Biochemist: The target is a PadR N-terminal domain-containing transcription regulator from Actinomycetota, and the binder is a 73-residue minibinder.

Target sequence: MRLYEPSVLDQIVLAIIGEIPRHGFAVSKELETDPSLAAVIRIRRPLVYRSINSLLNAKFIRETKVEPGDQGSPRVIYATTATGKSTTAKWLNDTVDHPRDARIELLAKFVLRNRRAMNSKQLATRQRKLFKRQAANLQVAANSATDDVRLVSLWRVENINAMIRLLDAV

Starting design: HDDIYDRLRDAAREFARRRGISVAELLAHLRRRDEAPSRRIVRALAAFLKRQGIPFDTPGAARYHVRRVLARQ

In silico complex, binder last:
């Protein structure tokens, strides 16, 4: 079975390689050291290389060869394919369906769009409309919740409302 | 010398030289977001970098990375 759907990590790695071709260690270093990306997610190096391998197998990226460096092992430079570029473009434009996924995925999209000088007001508007519909449903659930379900329900309401306020500031 | 960021820095300095602007003036354009003259320069920079073998996905990505390398020593 060959059903590949990029994970959020795969999408982040793909988007970073799409900015400028670079080797796997440089991708890992960027995720570790860029303050905006590091604030969104901390990704250990083995997971970055696993993601690169998945993207290679799915043909979202390809290897380009670089001369052996001055020292040590050759460095493999990765670049996005046409499929990879269209996948990143679509993913950066799509809303996030579930509020609990938004901390990583939505924030990653905003950071990666900013790194491309993309205006995010339209995405934020579409995302806010989606969250407003969901907030109504969460409020109904919170109104009828009892015991320990009540606290979780109230937290979900507060979370989604905070995200709606954040989206107003985009 | 083989670092992609060193190549990027050198290419960006050459671009500025060819346009008759200082590195500081180029950096000022890269910091502006929505002014048409700066957007025009960013597009020209991205096209120049592509011809130099440094193809960014978008002019915005070129803006971001060139800004970073020119802000360093």

How does the starting design sit on the target?

Structural biologist: All the structures and binding outcomes here are computed estimates, and none has been measured. The binder mainly uses helix 4 and the loop before it. In that loop, Phe56 rests on the target's Glu19 and Ile20, while Asp57 makes a backbone hydrogen bond with target Gly18 and salt bridges with Lys85 and Arg116. From helix 4, Tyr64 hydrogen bonds to target Asp34 and Arg115, His65 hydrogen bonds to target Glu19, and Arg68 pairs with target Glu30. Near the binder's N terminus, His1, Ile4 and Tyr5 meet target Asp70, Ile20 and Arg22, respectively.

Biochemist: What does the binder mutation Arg33Pro do in the first round?

Structural biologist: It scores about level with the starting design, which stays the running best. This loop arginine only grazes target Asn114 and Ala117, and proline makes no lasting contact, so there seems little to lose.

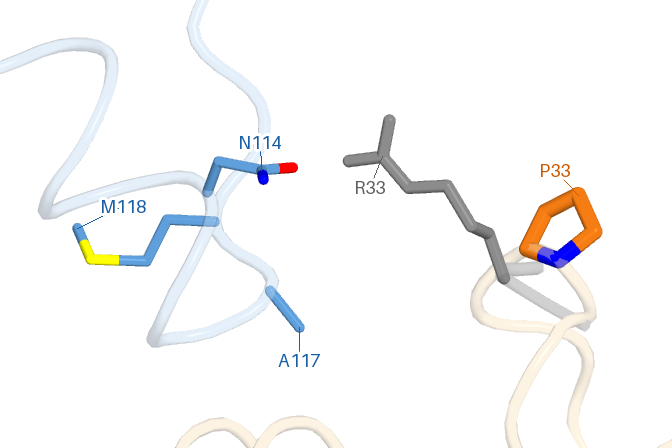
Arg33Pro is shown with the old side chain in gray, the new one in orange, and target Asn114, Ala117 and Met118 in blue. Only one of the repeated predictions is pictured each time, with dashes for its possible hydrogen bonds; some don't hold up in repeat predictions, and the text doesn't count them.

Biochemist: What about Gly60Ala, in helix 4?

Structural biologist: The modelled interaction gets weaker. Glycine lies just within reach of target Arg115, Arg116 and Ala117, and with alanine the binder cannot be placed reliably. There may be too little room even for a methyl group.

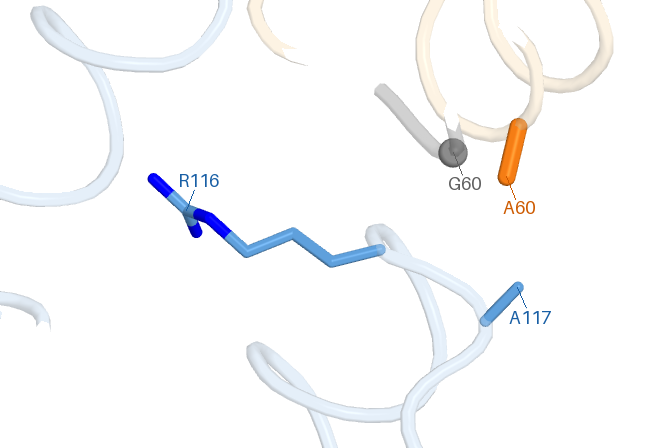
Gly60Ala is shown beside target Arg116 and Ala117.

Biochemist: How does Phe56Tyr fare in the loop?

Structural biologist: Predicted binding is essentially unchanged, so phenylalanine stays. Its ring lies against target Glu19 and Ile20, whereas tyrosine only brushes Glu19. The contacts don't explain why that lost packing goes unpenalized.

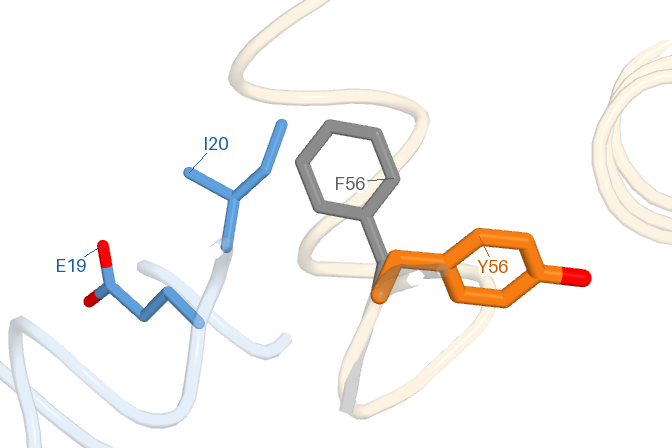
Phe56Tyr appears with target Glu19 and Ile20.

Biochemist: And Gly60Ser?

Structural biologist: It is strongly disfavored by the calculation. Glycine's light contact with the target gives way to an uncertain binding arrangement. Serine is small and can hydrogen bond, but it probably crowds the same spot as alanine.

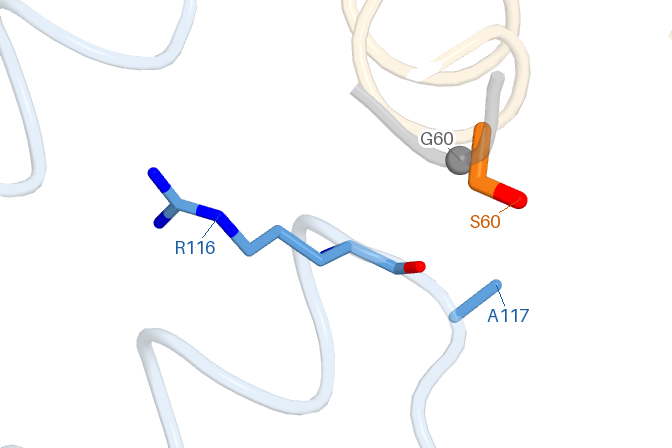
Gly60Ser is drawn next to target Arg116 and Ala117.

Biochemist: What happens with a negative charge there, Gly60Asp?

Structural biologist: That scores far below the running best. An aspartate might be expected to suit target Arg115 and Arg116, but no dependable complex emerges. Space seems to matter more here than complementary charge.

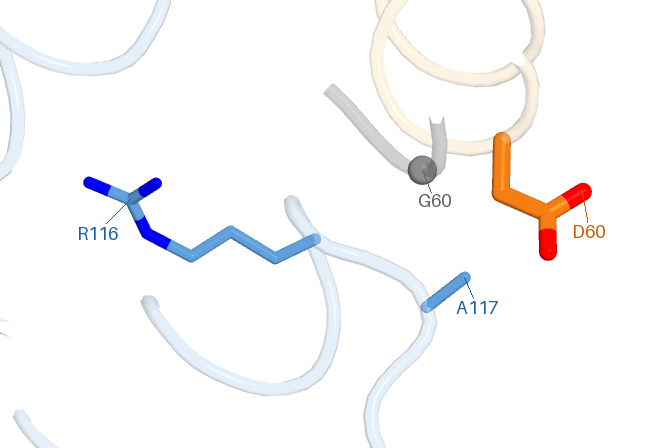
Gly60Asp is shown with target Arg116 and Ala117.

Biochemist: Further along helix 4, what does Arg68Tyr do?

Structural biologist: The modelled interaction holds about steady, and the mutation is not kept. Arginine forms a salt bridge with target Glu30 but sits near the positive Arg115, while tyrosine only skims target Asp34. Elsewhere, binder Asp57 gains a backbone hydrogen bond with target Glu19, and binder Tyr5 loses its bond to target Arg22. These gains and losses may cancel.

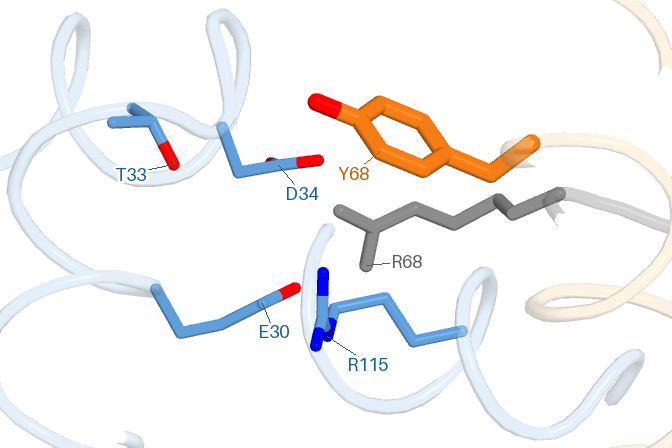
Arg68Tyr appears among target Glu30, Thr33, Asp34 and Arg115.

Biochemist: And Asp57Ile, back in the loop?

Structural biologist: It comes out about even, so aspartate stays. The salt bridges to target Lys85 and Arg116 disappear, but isoleucine nestles against Gly18, Glu19 and Lys85, and the backbone hydrogen bond shifts from Gly18 to Glu19. Packing apparently can stand in for charge pairing here.

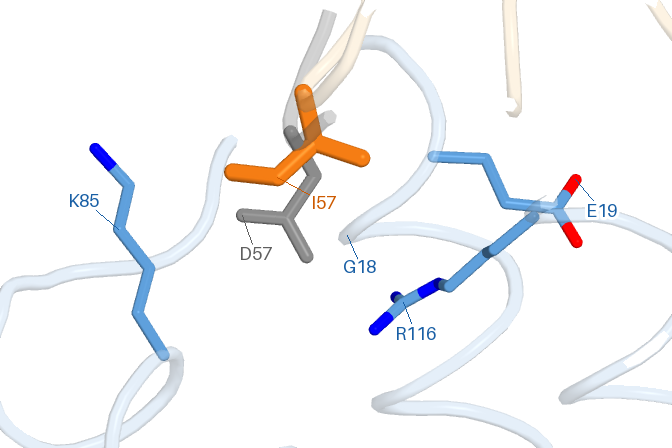
Asp57Ile is drawn with target Gly18, Glu19, Lys85 and Arg116.

Biochemist: What comes of His65Asp in helix 4?

Structural biologist: It is predicted to diminish binding sharply. Histidine hydrogen bonds to target Glu19 and leans on Ile20, while the aspartate variant finds no convincing position. A likely reason is that it brings a negative charge up to Glu19.

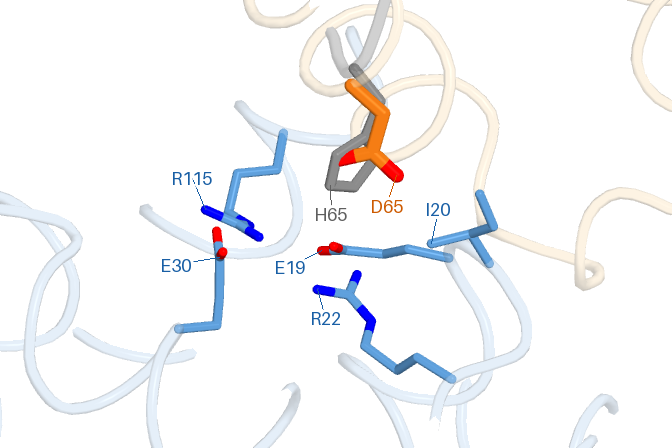
His65Asp is laid onto the earlier design's pose, with target Glu19, Ile20, Arg22, Glu30 and Arg115.

Biochemist: How does Gly60Val compare with the running best?

Structural biologist: It scores far below it. As with the other replacements for this glycine, the binder's placement becomes uncertain. A branched side chain plausibly blocks the close approach to target Arg116 and Ala117.

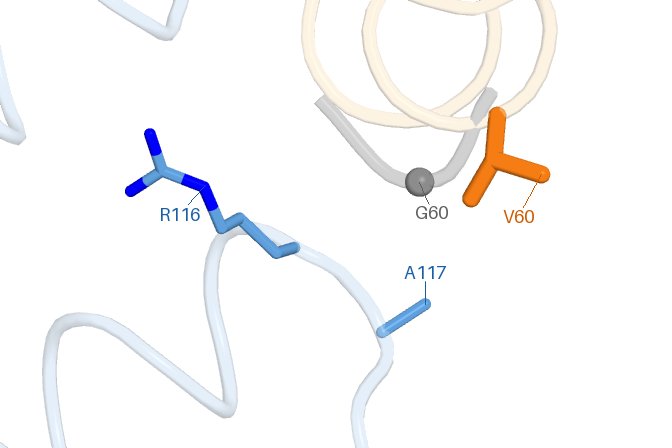
Gly60Val appears beside target Arg116 and Ala117.

Biochemist: What about Tyr64Ser, also in helix 4?

Structural biologist: The calculation disfavors it. Tyrosine hydrogen bonds to target Asp34 and Arg115 and lies against that arginine, but with serine there is no trustworthy model of the complex. Serine keeps a hydroxyl, yet presumably lacks the ring's reach and packing surface.

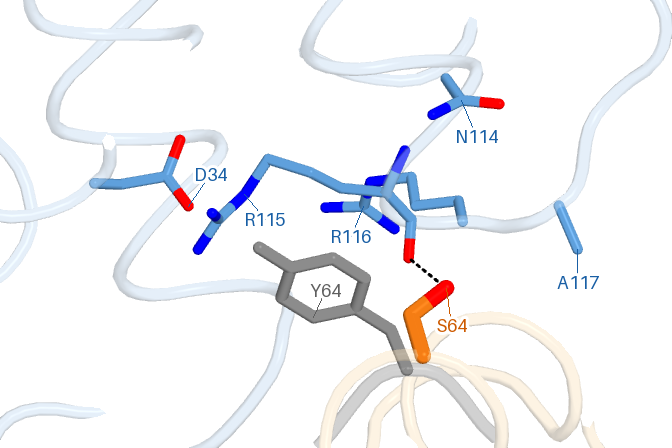
Tyr64Ser is shown with target Asp34, Asn114, Arg115, Arg116 and Ala117.

Biochemist: And Ala61Val, in the same helix?

Structural biologist: The modelled interaction gets much stronger, and this becomes the running best. Alanine hardly reaches target Glu19, Arg115 and Arg116, whereas valine presses against Glu19 and Arg116. Charged side chains have nonpolar stems, and the added methyl groups probably fill a gap between these two. Binder Pro55 now rests on target Ile20, and binder Asp57 gains packing and a backbone hydrogen bond with target Glu19, although binder Tyr5 loses its bond to target Arg22.

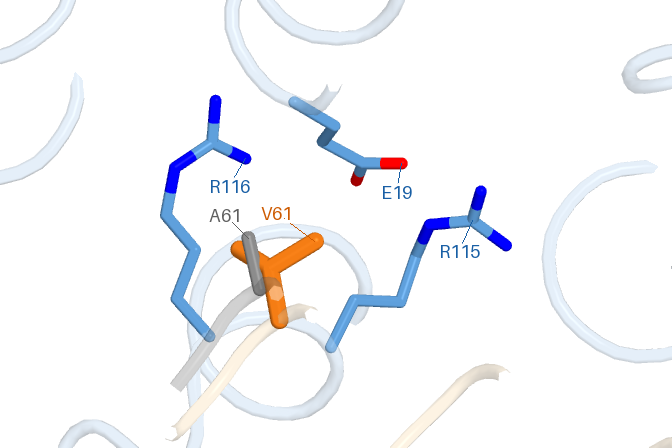
Ala61Val is drawn with target Glu19, Arg115 and Arg116.

Biochemist: With Val61 carried forward, what does Arg68Phe do?

Structural biologist: It is predicted to diminish binding. In this design, the arginine forms salt bridges with target Glu30 and Asp34 and a hydrogen bond to Thr33. Phenylalanine trades these for packing against target Pro35, and binder Tyr5 loses a hydrogen bond to target Glu30. Arginine's fuller polar network may be why it now seems harder to replace, though the earlier round also used a different aromatic residue.

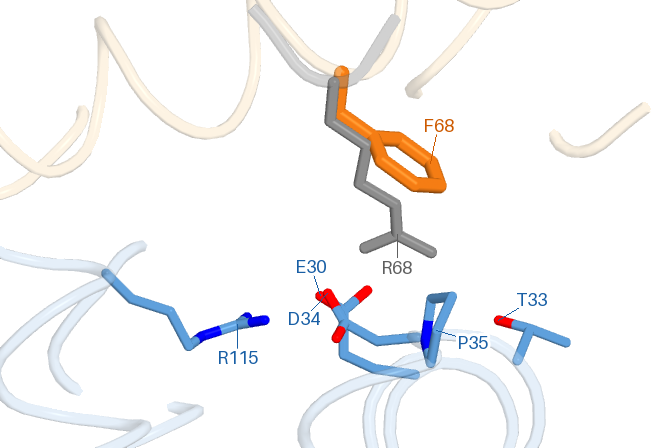
Arg68Phe appears among target Glu30, Thr33, Asp34, Pro35 and Arg115.

Biochemist: How does His65Asp fare on this background?

Structural biologist: Again it scores far below the running best. Histidine's hydrogen bond to target Glu19 goes, and no reliable docking remains. Val61 apparently cannot offset the likely repulsion between the acids.

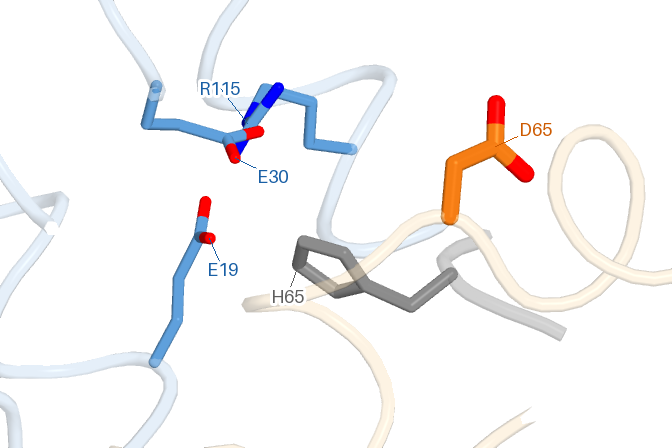
His65Asp is overlaid on the earlier design's pose, with target Glu19, Glu30 and Arg115.

Biochemist: What does the round with Tyr64Gln show?

Structural biologist: The modelled interaction gets weaker. Glutamine lies against target Arg115 and Ala117 and hydrogen bonds to the backbone of Asn114, but lacks tyrosine's bond to Asp34. Binder His65 gains packing against target Glu19, while binder Arg68 stops packing against target Asp34. The looser hold on Asp34 may outweigh the new contacts.

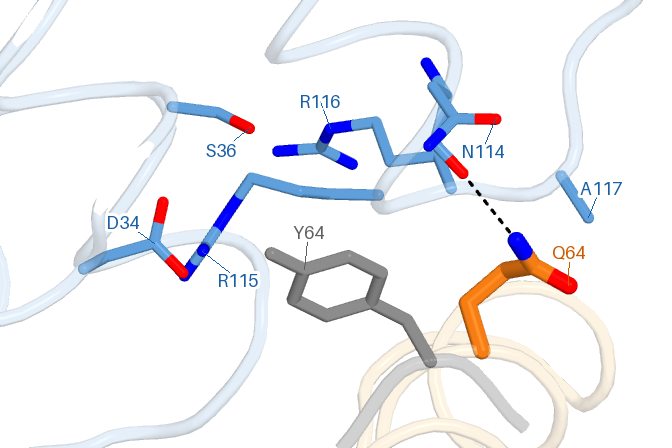
Tyr64Gln is shown with target Asp34, Asn114, Arg115 and Ala117.

Biochemist: And His65Tyr?

Structural biologist: It is predicted to boost binding, and joins Val61 in the running best. Histidine hydrogen bonds only to target Glu19. Tyrosine keeps that partner, adds hydrogen bonds to target Arg22 and Arg115, and settles against Glu19 and Glu30. Its longer reach, with a hydroxyl that can both donate and accept, seems to suit this patch of mixed charge.

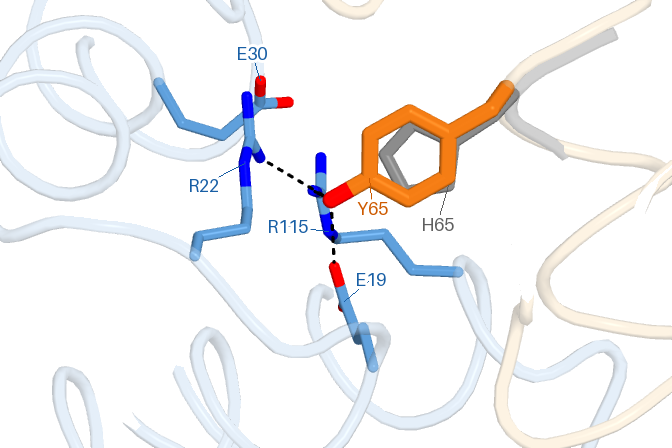
His65Tyr is drawn with target Glu19, Arg22, Glu30 and Arg115.

Biochemist: On the Ala61Val/His65Tyr design, what does Tyr64Lys do?

Structural biologist: It is heavily disfavored by the calculation. Where tyrosine links target Asp34 and Arg115, lysine leaves the binder without a credible placement. Losing the ring and bringing a positive charge near Arg115 could both contribute.

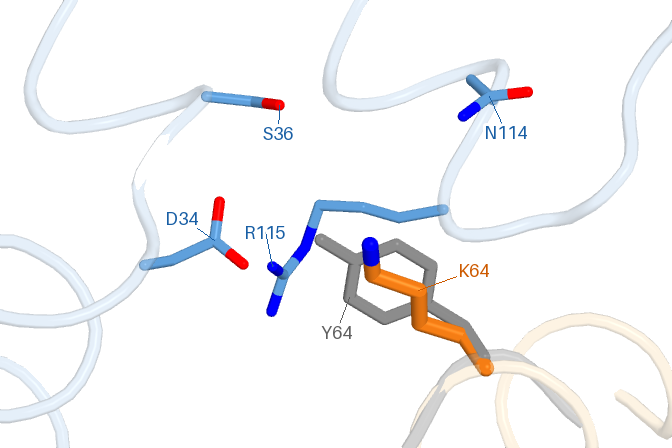
Tyr64Lys appears with target Asp34, Ser36, Asn114 and Arg115.

Biochemist: What about Tyr64Asn?

Structural biologist: It scores below the running best. Asparagine still rests on target Arg115 and hydrogen bonds to the backbone of Asn114 and Arg115, but it misses Asp34. Binder Asp57 gains a salt bridge with target Arg116, and binder Asp2 no longer sits near the like-charged target Glu30. However, binder Tyr65 loses its packing against Glu30, and binder Arg68 its bond to target Thr33. As with glutamine, bonds to the backbone seem not to replace tyrosine's bridge.

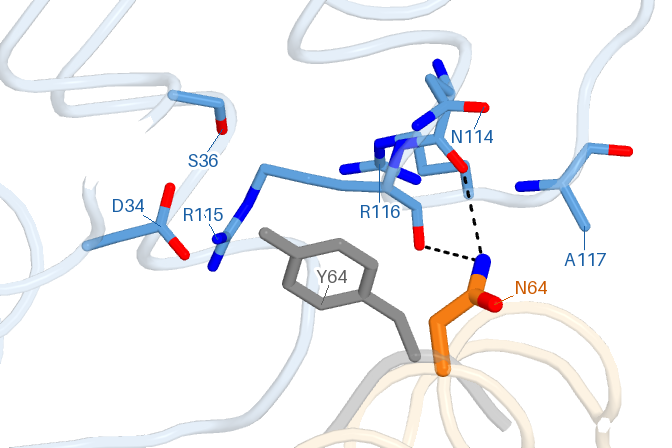
Tyr64Asn is shown with target Asp34, Asn114, Arg115 and Arg116.

Biochemist: Which design is best overall?

Structural biologist: Ala61Val/His65Tyr, which scores far above the start and has a confidently predicted interface.

Final design: HDDIYDRLRDAAREFARRRGISVAELLAHLRRRDEAPSRRIVRALAAFLKRQGIPFDTPGVARYYVRRVLARQ

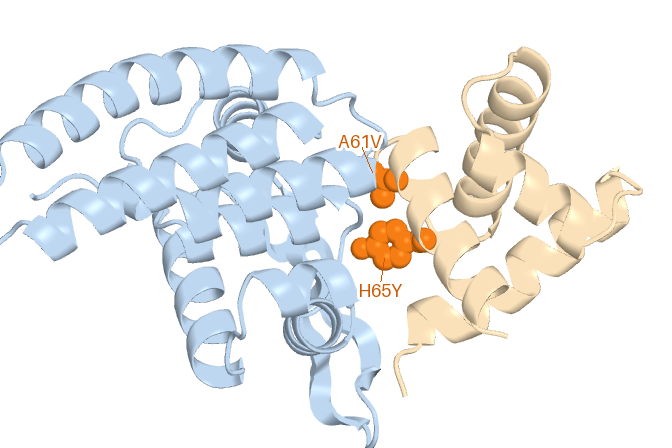
The whole final complex is shown with the target in pale blue, the binder in pale orange, and the changed side chains, Val61 and Tyr65, as orange spheres.

Biochemist: So what does this target want from a binder?

Structural biologist: The predictions favor an interface carried by helix 4, with side chains that pack against the target's charged residues as well as bonding to them. That means valine at binder position 61, fitted against target Glu19 and Arg116, and tyrosine at 64, bridging target Asp34 and Arg115. They also favor tyrosine at 65, reaching target Glu19, Arg22 and Arg115, and glycine at 60, probably for clearance. With Val61 present, arginine at 68 is preferred to phenylalanine beside target Glu30 and Asp34.

The binder's loop at 55 to 57 adds packing and a backbone hydrogen bond around target Glu19 and Ile20. It looks more forgiving, since the starting design tolerates tyrosine at 56 or isoleucine at 57, as it does proline at the peripheral position 33. The calculations argue against adding a side chain at 60, putting aspartate at 65, or exchanging Tyr64 for lysine or a smaller polar residue.